Interviewer: The target is the ribonuclease P protein component of Candidatus Saccharibacteria bacterium: MIRRANRFHGHHSVSKVRGDVLHGRFLSLRFAPNKKHDYRLAVVVSKKVASKAVTRNRIRRRVFELVRSQGRVTNTPIDAIFYAKTADIASISAQDLADEVLSLTKKALSRLS

The starting design is a 64-residue minibinder: QYEPPSPRERREVLRAFRRLERELARRLGLSDVNDPRVVSALFSYAGENRLPPRYFDVLVDFAQ

Here is the predicted structure of the unmutated complex.
């Protein structure tokens, strides 16, 4: 479970993160080191991408769960913001989504180390 | 680091995204530019063309 202390609070805090962006098939990942000695995580799903809140919340849940279960972001002092590129994230196979989250995460962490 | 776009630059980039949406809708054979597949194609285009991070923020706001 991603703890509330490890989430961005308010859209203003997300908009202040300045870092490189990695692009995948379903997601883009903005990342930067932080000085909090802990991680911060957000999953952004824009209304043009998915108009229904239930769909946006499902996408956020799927991505948060994968980040938690893979255990890579959660062990690094990183600001990580995933941006959904498509509503399809709500329905694609768990394996396809997991592969992309892992690929983007590994690339981001490699660039920080 | 990078500097955020000026308000004028931001407006010009937003206009460019609106034009690109129309072109992408045409390429996809979609009559409605507000079809979610159009904005998804816009995000894919941005990734394929390595949109600078400072303009990616504008794209995210555009998609709100």
């Amino acid at each position: 479970m991603i703890r509330r202390a490890n989430r961005f609070h308010g859209h203003h805090s997300v908009s202040k993160v300045r870092g490189d962006v990695l692009h995948g098939r379903f997601l883009s990942l903005r990342f930067a080191p932080n000085k909090k000695h802990d991680y911060r995580l957000a999953v952004v799903v824009s209304k043009k991408v998915a108009s229904k809140a239930v769909t946006r919340n499902r996408i956020r849940r799927r991505v948060f769960e994968l980040v938690r279960s893979q255990g890579r972001v959660t062990n690094t002092p990183i600001d990580a913001i995933f941006y959904a590129k498509t509503a399809d994230i709500a329905s694609i196979s768990a394996q396809d989504l997991a592969d992309e989250v892992l690929s983007l995460t590994k690339k981001a962490l490699s660039r920080l180390s | 680091q990078y500097e955020p776009p000026s308000p004028r630059e931001r407006r010009e980039v937003l206009r460019a995204f609106r034009r690109l949406e129309r072109e992408l809708a045409r390429r996809l054979g979609l009559s409605d530019v507000n079809d979610p597949r159009v904005v998804s194609a816009l995000f894919s285009y941005a990734g394929e063309n390595r949109l600078p991070p400072r303009y990616f923020d504008v794209l995210v706001d555009f998609a709100q």

How does it sit?

Designer: Every structure and outcome here is computed, with no experiment behind it. The binder's third helix lays Phe56 and Val60 on the target's strands, while its Asp57 pairs with target Arg30. Its second helix meets target loops around Lys48 and Lys85, and its opening loop rests on target Arg18. From here on, mutated residues are the binder's and their partners are the target's.

Interviewer: Val60 packs against Tyr83, and terminal Gln64 grazes the Lys48 loop. True or false: Val60→Thr + Gln64→Arg would boost affinity.

Designer: False; predicted affinity goes down. Thr60 still meets Tyr83 and Arg64 makes only glancing contact. A hydroxyl may suit that aromatic surface less than a methyl.

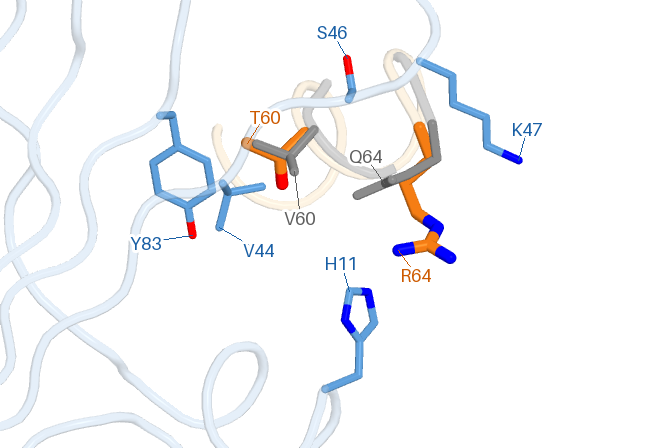
Val60→Thr + Gln64→Arg near target Tyr83, His11 and Ser46, with old side chains gray, new ones orange and target residues blue. Each close-up shows one of several predicted models, with close polar atoms joined by dashes; the text counts only contacts that most of the models share.

Interviewer: Phe43, in helix two, covers Val49 and Lys85, Pro53's backbone bonds to Arg30, and Phe56 nestles among Val21, His23, Ser28 and Tyr83. How would you classify Phe43→Ser + Pro53→Ser + Phe56→Tyr?

Designer: Strongly affinity-reducing in the prediction, with no reliable placement. Lost hydrophobic packing is plausible, though no single mutation can be blamed.

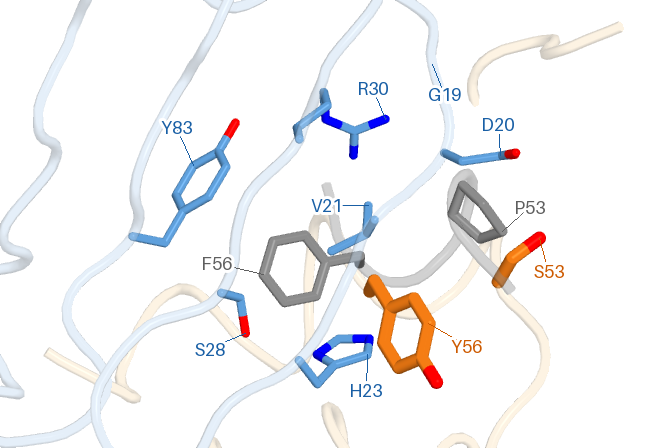
Phe56→Tyr + Pro53→Ser, overlaid on the baseline pose, near target Val21, His23, Arg30 and Tyr83.

Interviewer: Loop residue Asn34 brushes Lys48. Does binding survive Asn34→Glu + Pro53→Tyr intact?

Designer: No, predicted binding weakens sharply. Glu34 gains a salt bridge to Lys48, and Tyr53 meets Val21 while keeping the Arg30 bond. But binder Tyr2 loses Arg30 and binder Pro4 loses Arg18, so the new ring may crowd the opening loop.

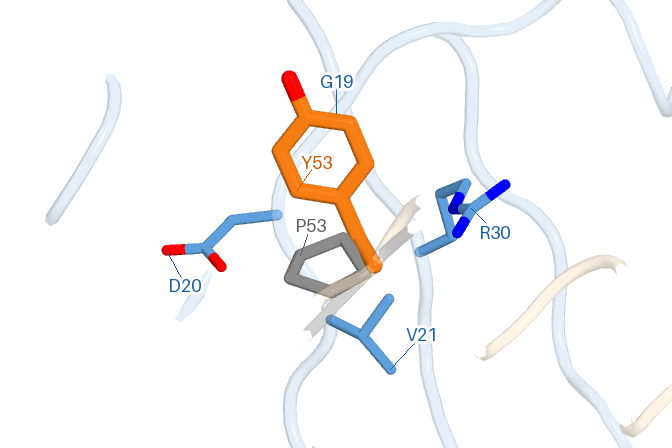
Pro53→Tyr beside target Val21 and Arg30.

Interviewer: Phe62, in helix three, skims Lys48. Tell me whether Pro53→Glu + Phe62→Gly affects binding.

Designer: It seems to: modelled binding weakens greatly. Gly62's backbone bonds to Lys48, but Glu53 loses the Arg30 bond and the opening loop again sheds contacts. Both mutations could loosen the helix.

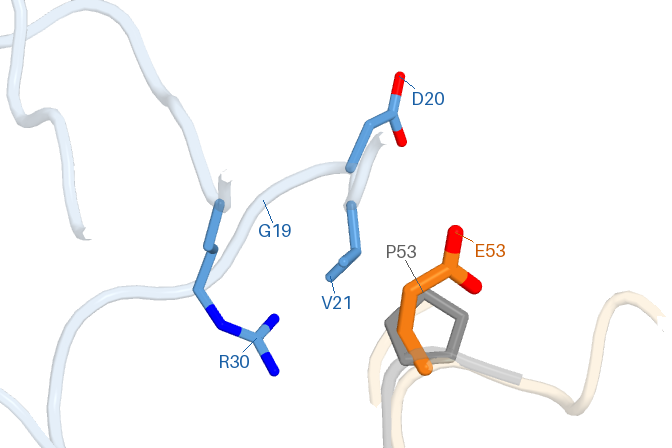
Pro53→Glu near target Gly19 and Arg30.

Interviewer: Tyr2 touches Arg18 and bonds to Arg30; Ser40 touches Thr86 and bonds to Lys85's backbone. With Tyr2→Arg + Ser40→Lys + Phe43→Lys, would binding get stronger?

Designer: No, it is expected to weaken drastically, and no dependable pose emerges. These basic target patches probably repel added positive charge.

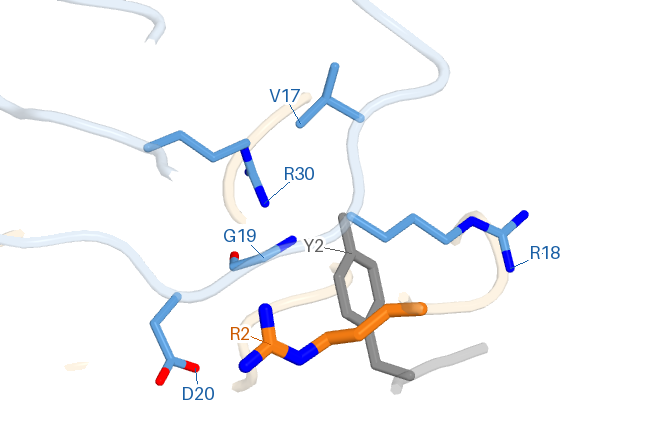
Tyr2→Arg, overlaid on the baseline pose, near target Arg18 and Arg30.

Interviewer: Ala63 bonds to Lys48, backbone to backbone. Is Phe62→Tyr + Ala63→Gly an improvement or a regression?

Designer: A large predicted regression. Backbone bonds to Lys48 and Ser46 are added, but binder Phe43 leaves Val49. Glycine may fray the helix end.

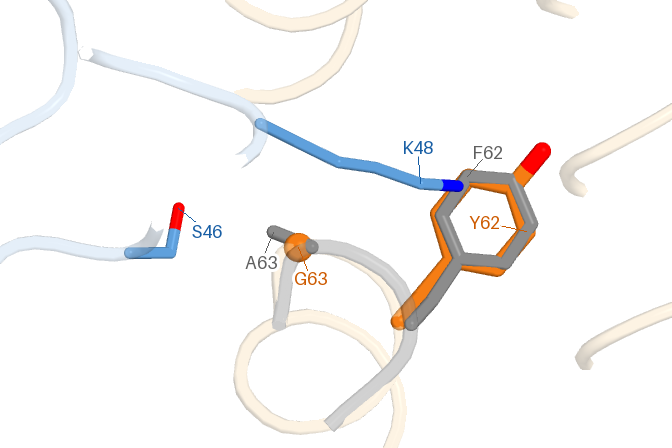
Phe62→Tyr + Ala63→Gly beside target Ser46 and Lys48.

Interviewer: Pro36, in helix two, hardly reaches Lys48 and Val49. True or false: Pro36→Glu + Ala63→Ser would raise affinity.

Designer: False; computed affinity falls. Glu36 meets Val49 and bonds to Ser51, while Ser63 trades Lys48 for Ser46. The new polar contacts may not repay the lost backbone bond.

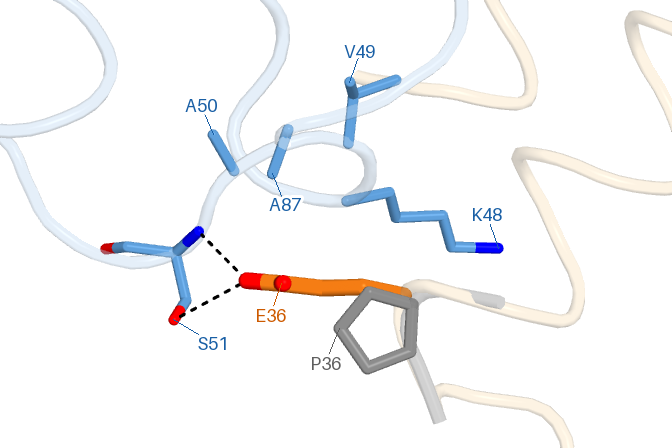
Pro36→Glu near target Val49 and Ser51.

Interviewer: Classify Phe43→His + Phe56→Leu + Ala63→Asn, at the Val49, strand and Lys48 contacts.

Designer: Severely affinity-reducing, by prediction. The binder finds no convincing position, perhaps because histidine is more polar and leucine fills less space than phenylalanine.

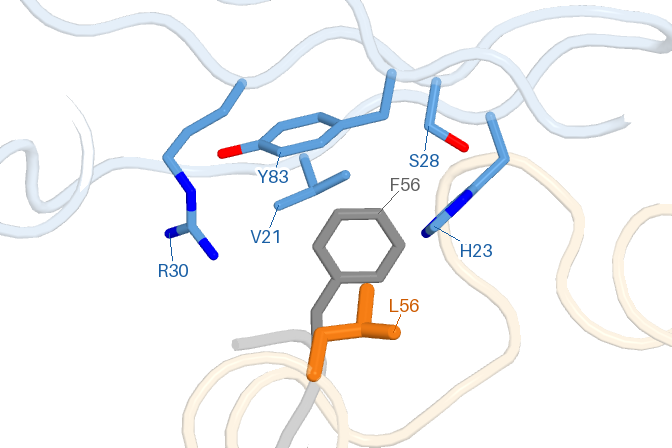
Phe56→Leu, overlaid on the baseline pose, among target Val21, His23, Ser28 and Tyr83.

Interviewer: In helix two, Val39 leans on Lys48 and Val49, and Ser44 grazes Lys85. Does binding survive Val39→Ala + Ser44→Asn + Phe62→Tyr?

Designer: Yes, and it is predicted to improve, making this the baseline. Ala39 keeps both partners, Asn44 hydrogen-bonds to Lys85 and Tyr62 lies against Lys48, though binder Pro4 leaves Arg18. Better engagement of the lysines probably helps, but no mutation is isolated.

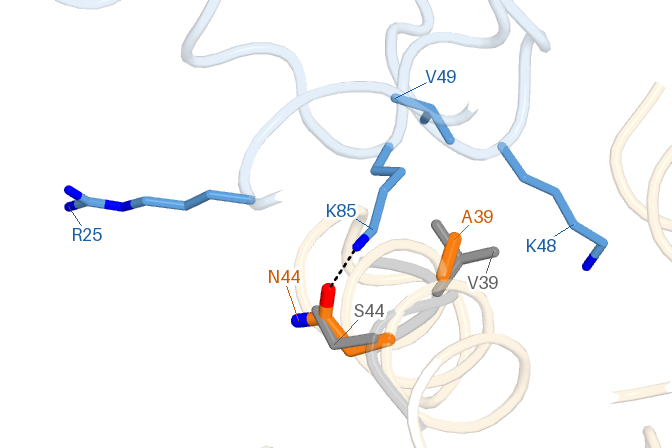
Val39→Ala + Ser44→Asn near target Lys48, Val49 and Lys85.

Interviewer: Ala46, in helix two, just brushes His23. Does Ala46→Tyr + Val60→Thr + Tyr62→Phe affect binding?

Designer: It seems to: predicted binding drops steeply. Tyr46 rests on His23, Thr60 and Phe62 keep their partners, and binder Ser40 loses Thr86. The contacts don't explain so large a fall.

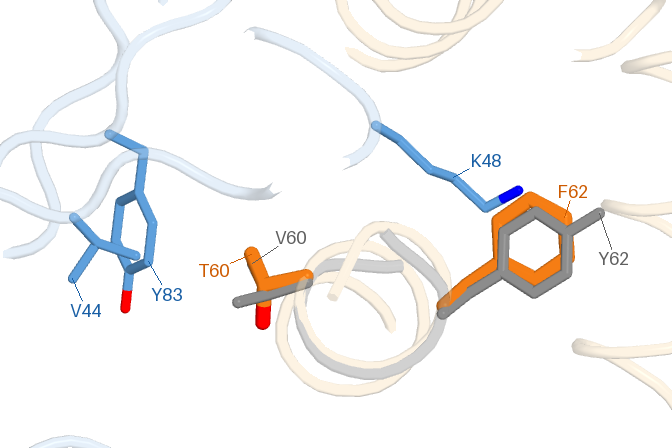
Val60→Thr + Tyr62→Phe beside target Tyr83 and Lys48.

Interviewer: Loop residue Pro5 has no lasting contact; Glu21, in helix one, forms a salt bridge with Lys48. Would Pro5→Ala + Glu21→Ala strengthen binding?

Designer: Yes, modelled binding gets stronger, and this becomes the baseline. Neither alanine holds the target. On the binder, Pro4 regains Arg18 and Tyr62's backbone bonds to Lys48, while Pro53 loses its Arg30 bond. The salt bridge looks dispensable, and the gain may come from subtle resettling.

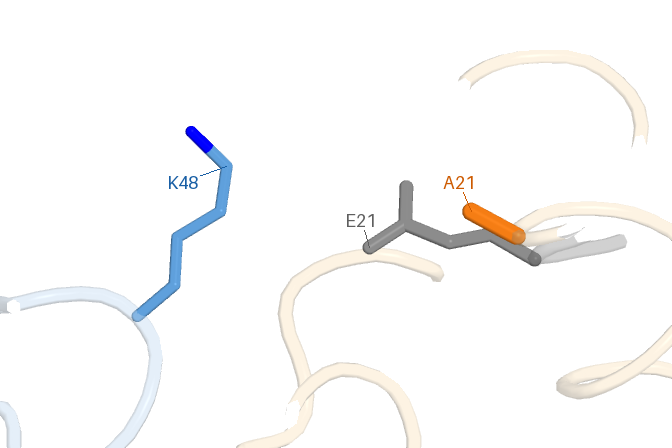
Glu21→Ala near target Lys48.

Interviewer: Ala39 and Phe43 share Val49, and Val60 still meets Tyr83. True or false: Ala39→Phe + Phe43→Tyr + Val60→Leu would boost affinity.

Designer: False; predicted affinity declines. Leu60 keeps Tyr83, but both new rings miss Val49, and binder Ala63 loses its Lys48 bond. Extra bulk may spoil the fit against that loop.

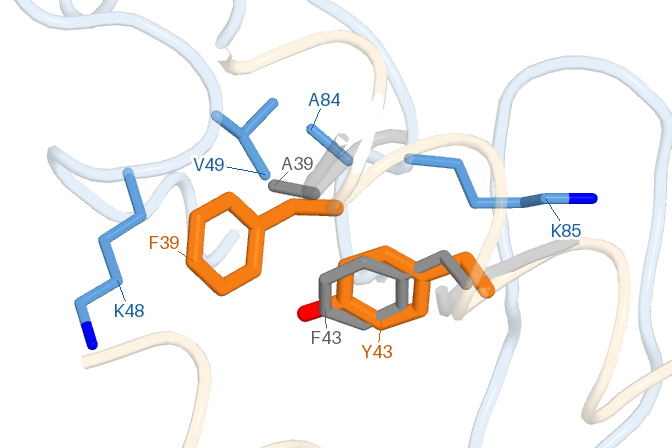
Ala39→Phe + Phe43→Tyr near target Lys48, Val49 and Lys85.

Interviewer: Ser40 and Phe43 hold Lys85, with Ala46 near His23. Classify Ser40→Gly + Phe43→Met + Ala46→Pro.

Designer: Heavily affinity-reducing as computed, without a trustworthy pose. Glycine and proline probably destabilize helix two, which also gives up a hydroxyl and a ring.

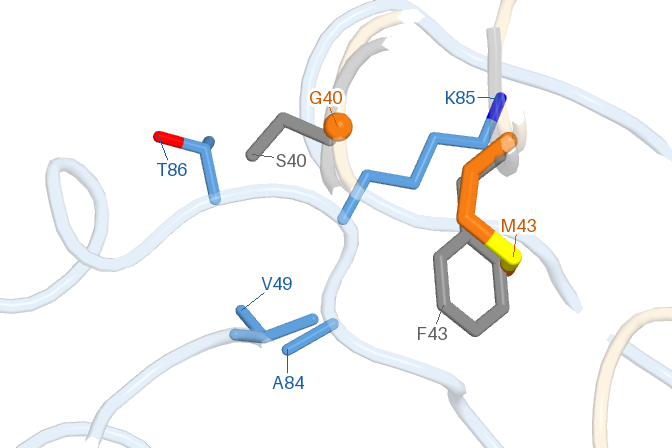
Ser40→Gly + Phe43→Met near target Val49, Lys85 and Thr86.

Interviewer: Asn34 and Gln64 only skim the Lys48 loop, while Val60 sits on Tyr83. Does binding survive Asn34→Glu + Val60→Pro + Gln64→Asn?

Designer: No, predicted binding weakens greatly, and the placement becomes uncertain. Proline likely disrupts helix three.

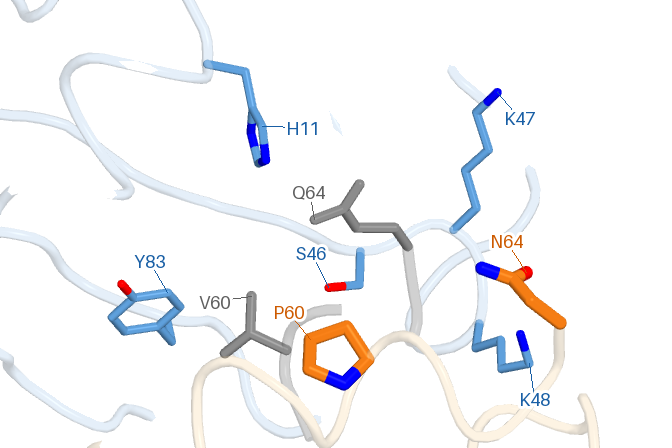
Val60→Pro + Gln64→Asn, overlaid on the baseline pose, near target Tyr83 and Lys48.

Interviewer: Phe43 spans Val49 and Lys85, and Asn44 bonds to Lys85. Tell me whether Phe43→Leu + Asn44→Asp matters.

Designer: It seems to: modelled binding weakens. Asp44 forms a salt bridge with Lys85, but Leu43 loses Val49. Charge pairing apparently cannot replace the ring's reach.

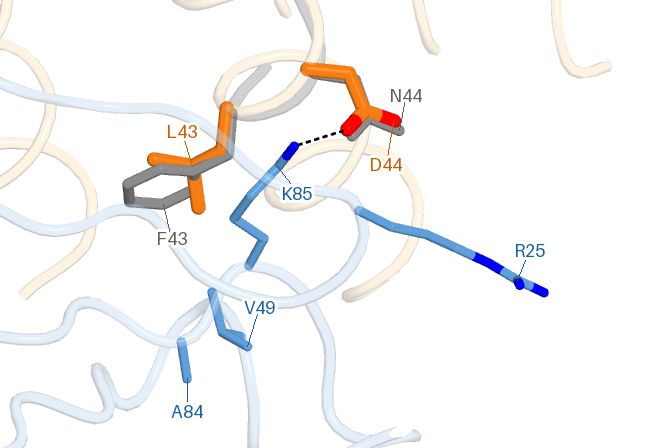
Phe43→Leu + Asn44→Asp beside target Val49 and Lys85.

Interviewer: Pro4 rests on Arg18, and Ala39 on Lys48 and Val49. Would Pro4→Val + Ala39→Asp strengthen binding?

Designer: No, it is expected to be far weaker, with no credible pose. Burying a charge against Val49 is a plausible cause.

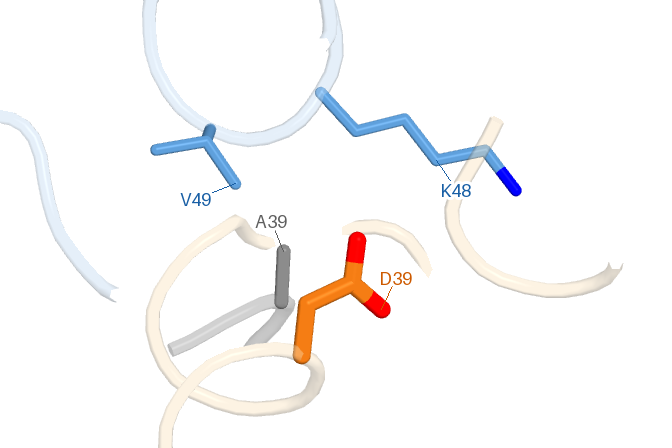
Ala39→Asp near target Lys48 and Val49.

Interviewer: Tyr2 covers Arg18 and Gly19 and bonds to Arg30. Is Tyr2→Ile + Pro4→Glu an improvement or a regression?

Designer: Neither; predicted binding is on par, so the baseline stays. Ile2 keeps the packing but loses the bond, Glu4 forms a salt bridge with Arg18, and binder Pro53 regains Arg30. Gains and losses may cancel.

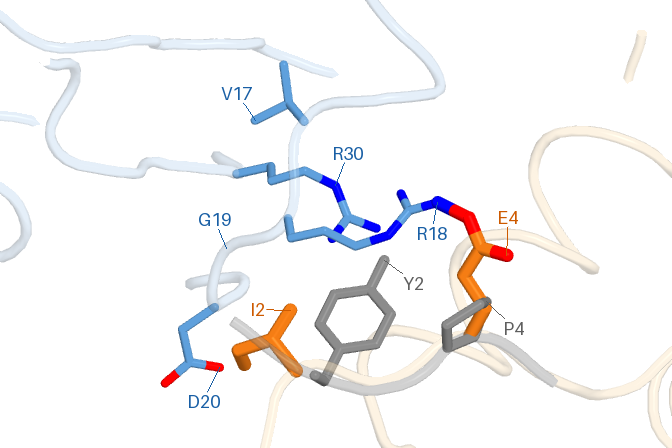
Tyr2→Ile + Pro4→Glu near target Arg18, Gly19 and Arg30.

Interviewer: Which design is best overall?

Designer: The one carrying Pro5→Ala + Glu21→Ala + Val39→Ala + Ser44→Asn + Phe62→Tyr, with a confidently modelled interface and far better predicted binding than the start: QYEPASPRERREVLRAFRRLARELARRLGLSDVNDPRVASALFNYAGENRLPPRYFDVLVDYAQ

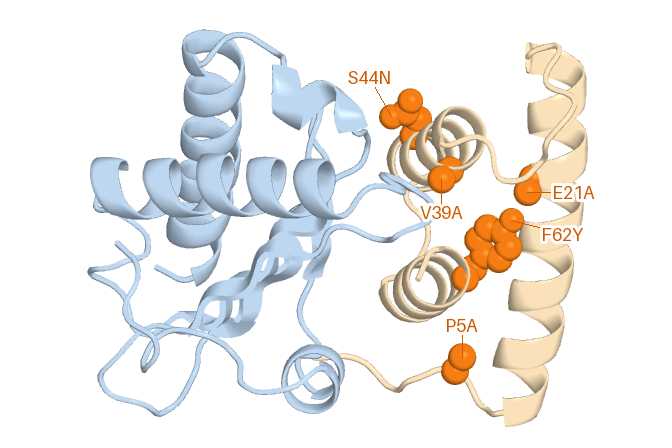
The final complex, with the target pale blue, the binder pale orange and mutated side chains as orange spheres.

Interviewer: What does this target want from a binder?

Designer: The predictions favor a hydrophobic center: binder Phe56 and Val60 on the strands around target Tyr83, and binder Phe43 spanning target Val49 and Lys85. Around it they favor a small Ala39, hydrogen bonds from Ser40 and Asn44 to target Lys85, an acidic Asp57 facing target Arg30, and Tyr62 and Ala63 against target Lys48. The opening loop tolerates some change where packing on target Arg18 persists.

They disfavor replacing the central phenylalanines, adding positive charge opposite basic patches, putting bulk or charge at binder position 39, and introducing glycine or proline into the contacting helices. Because the mutations come in groups, these remain inferences.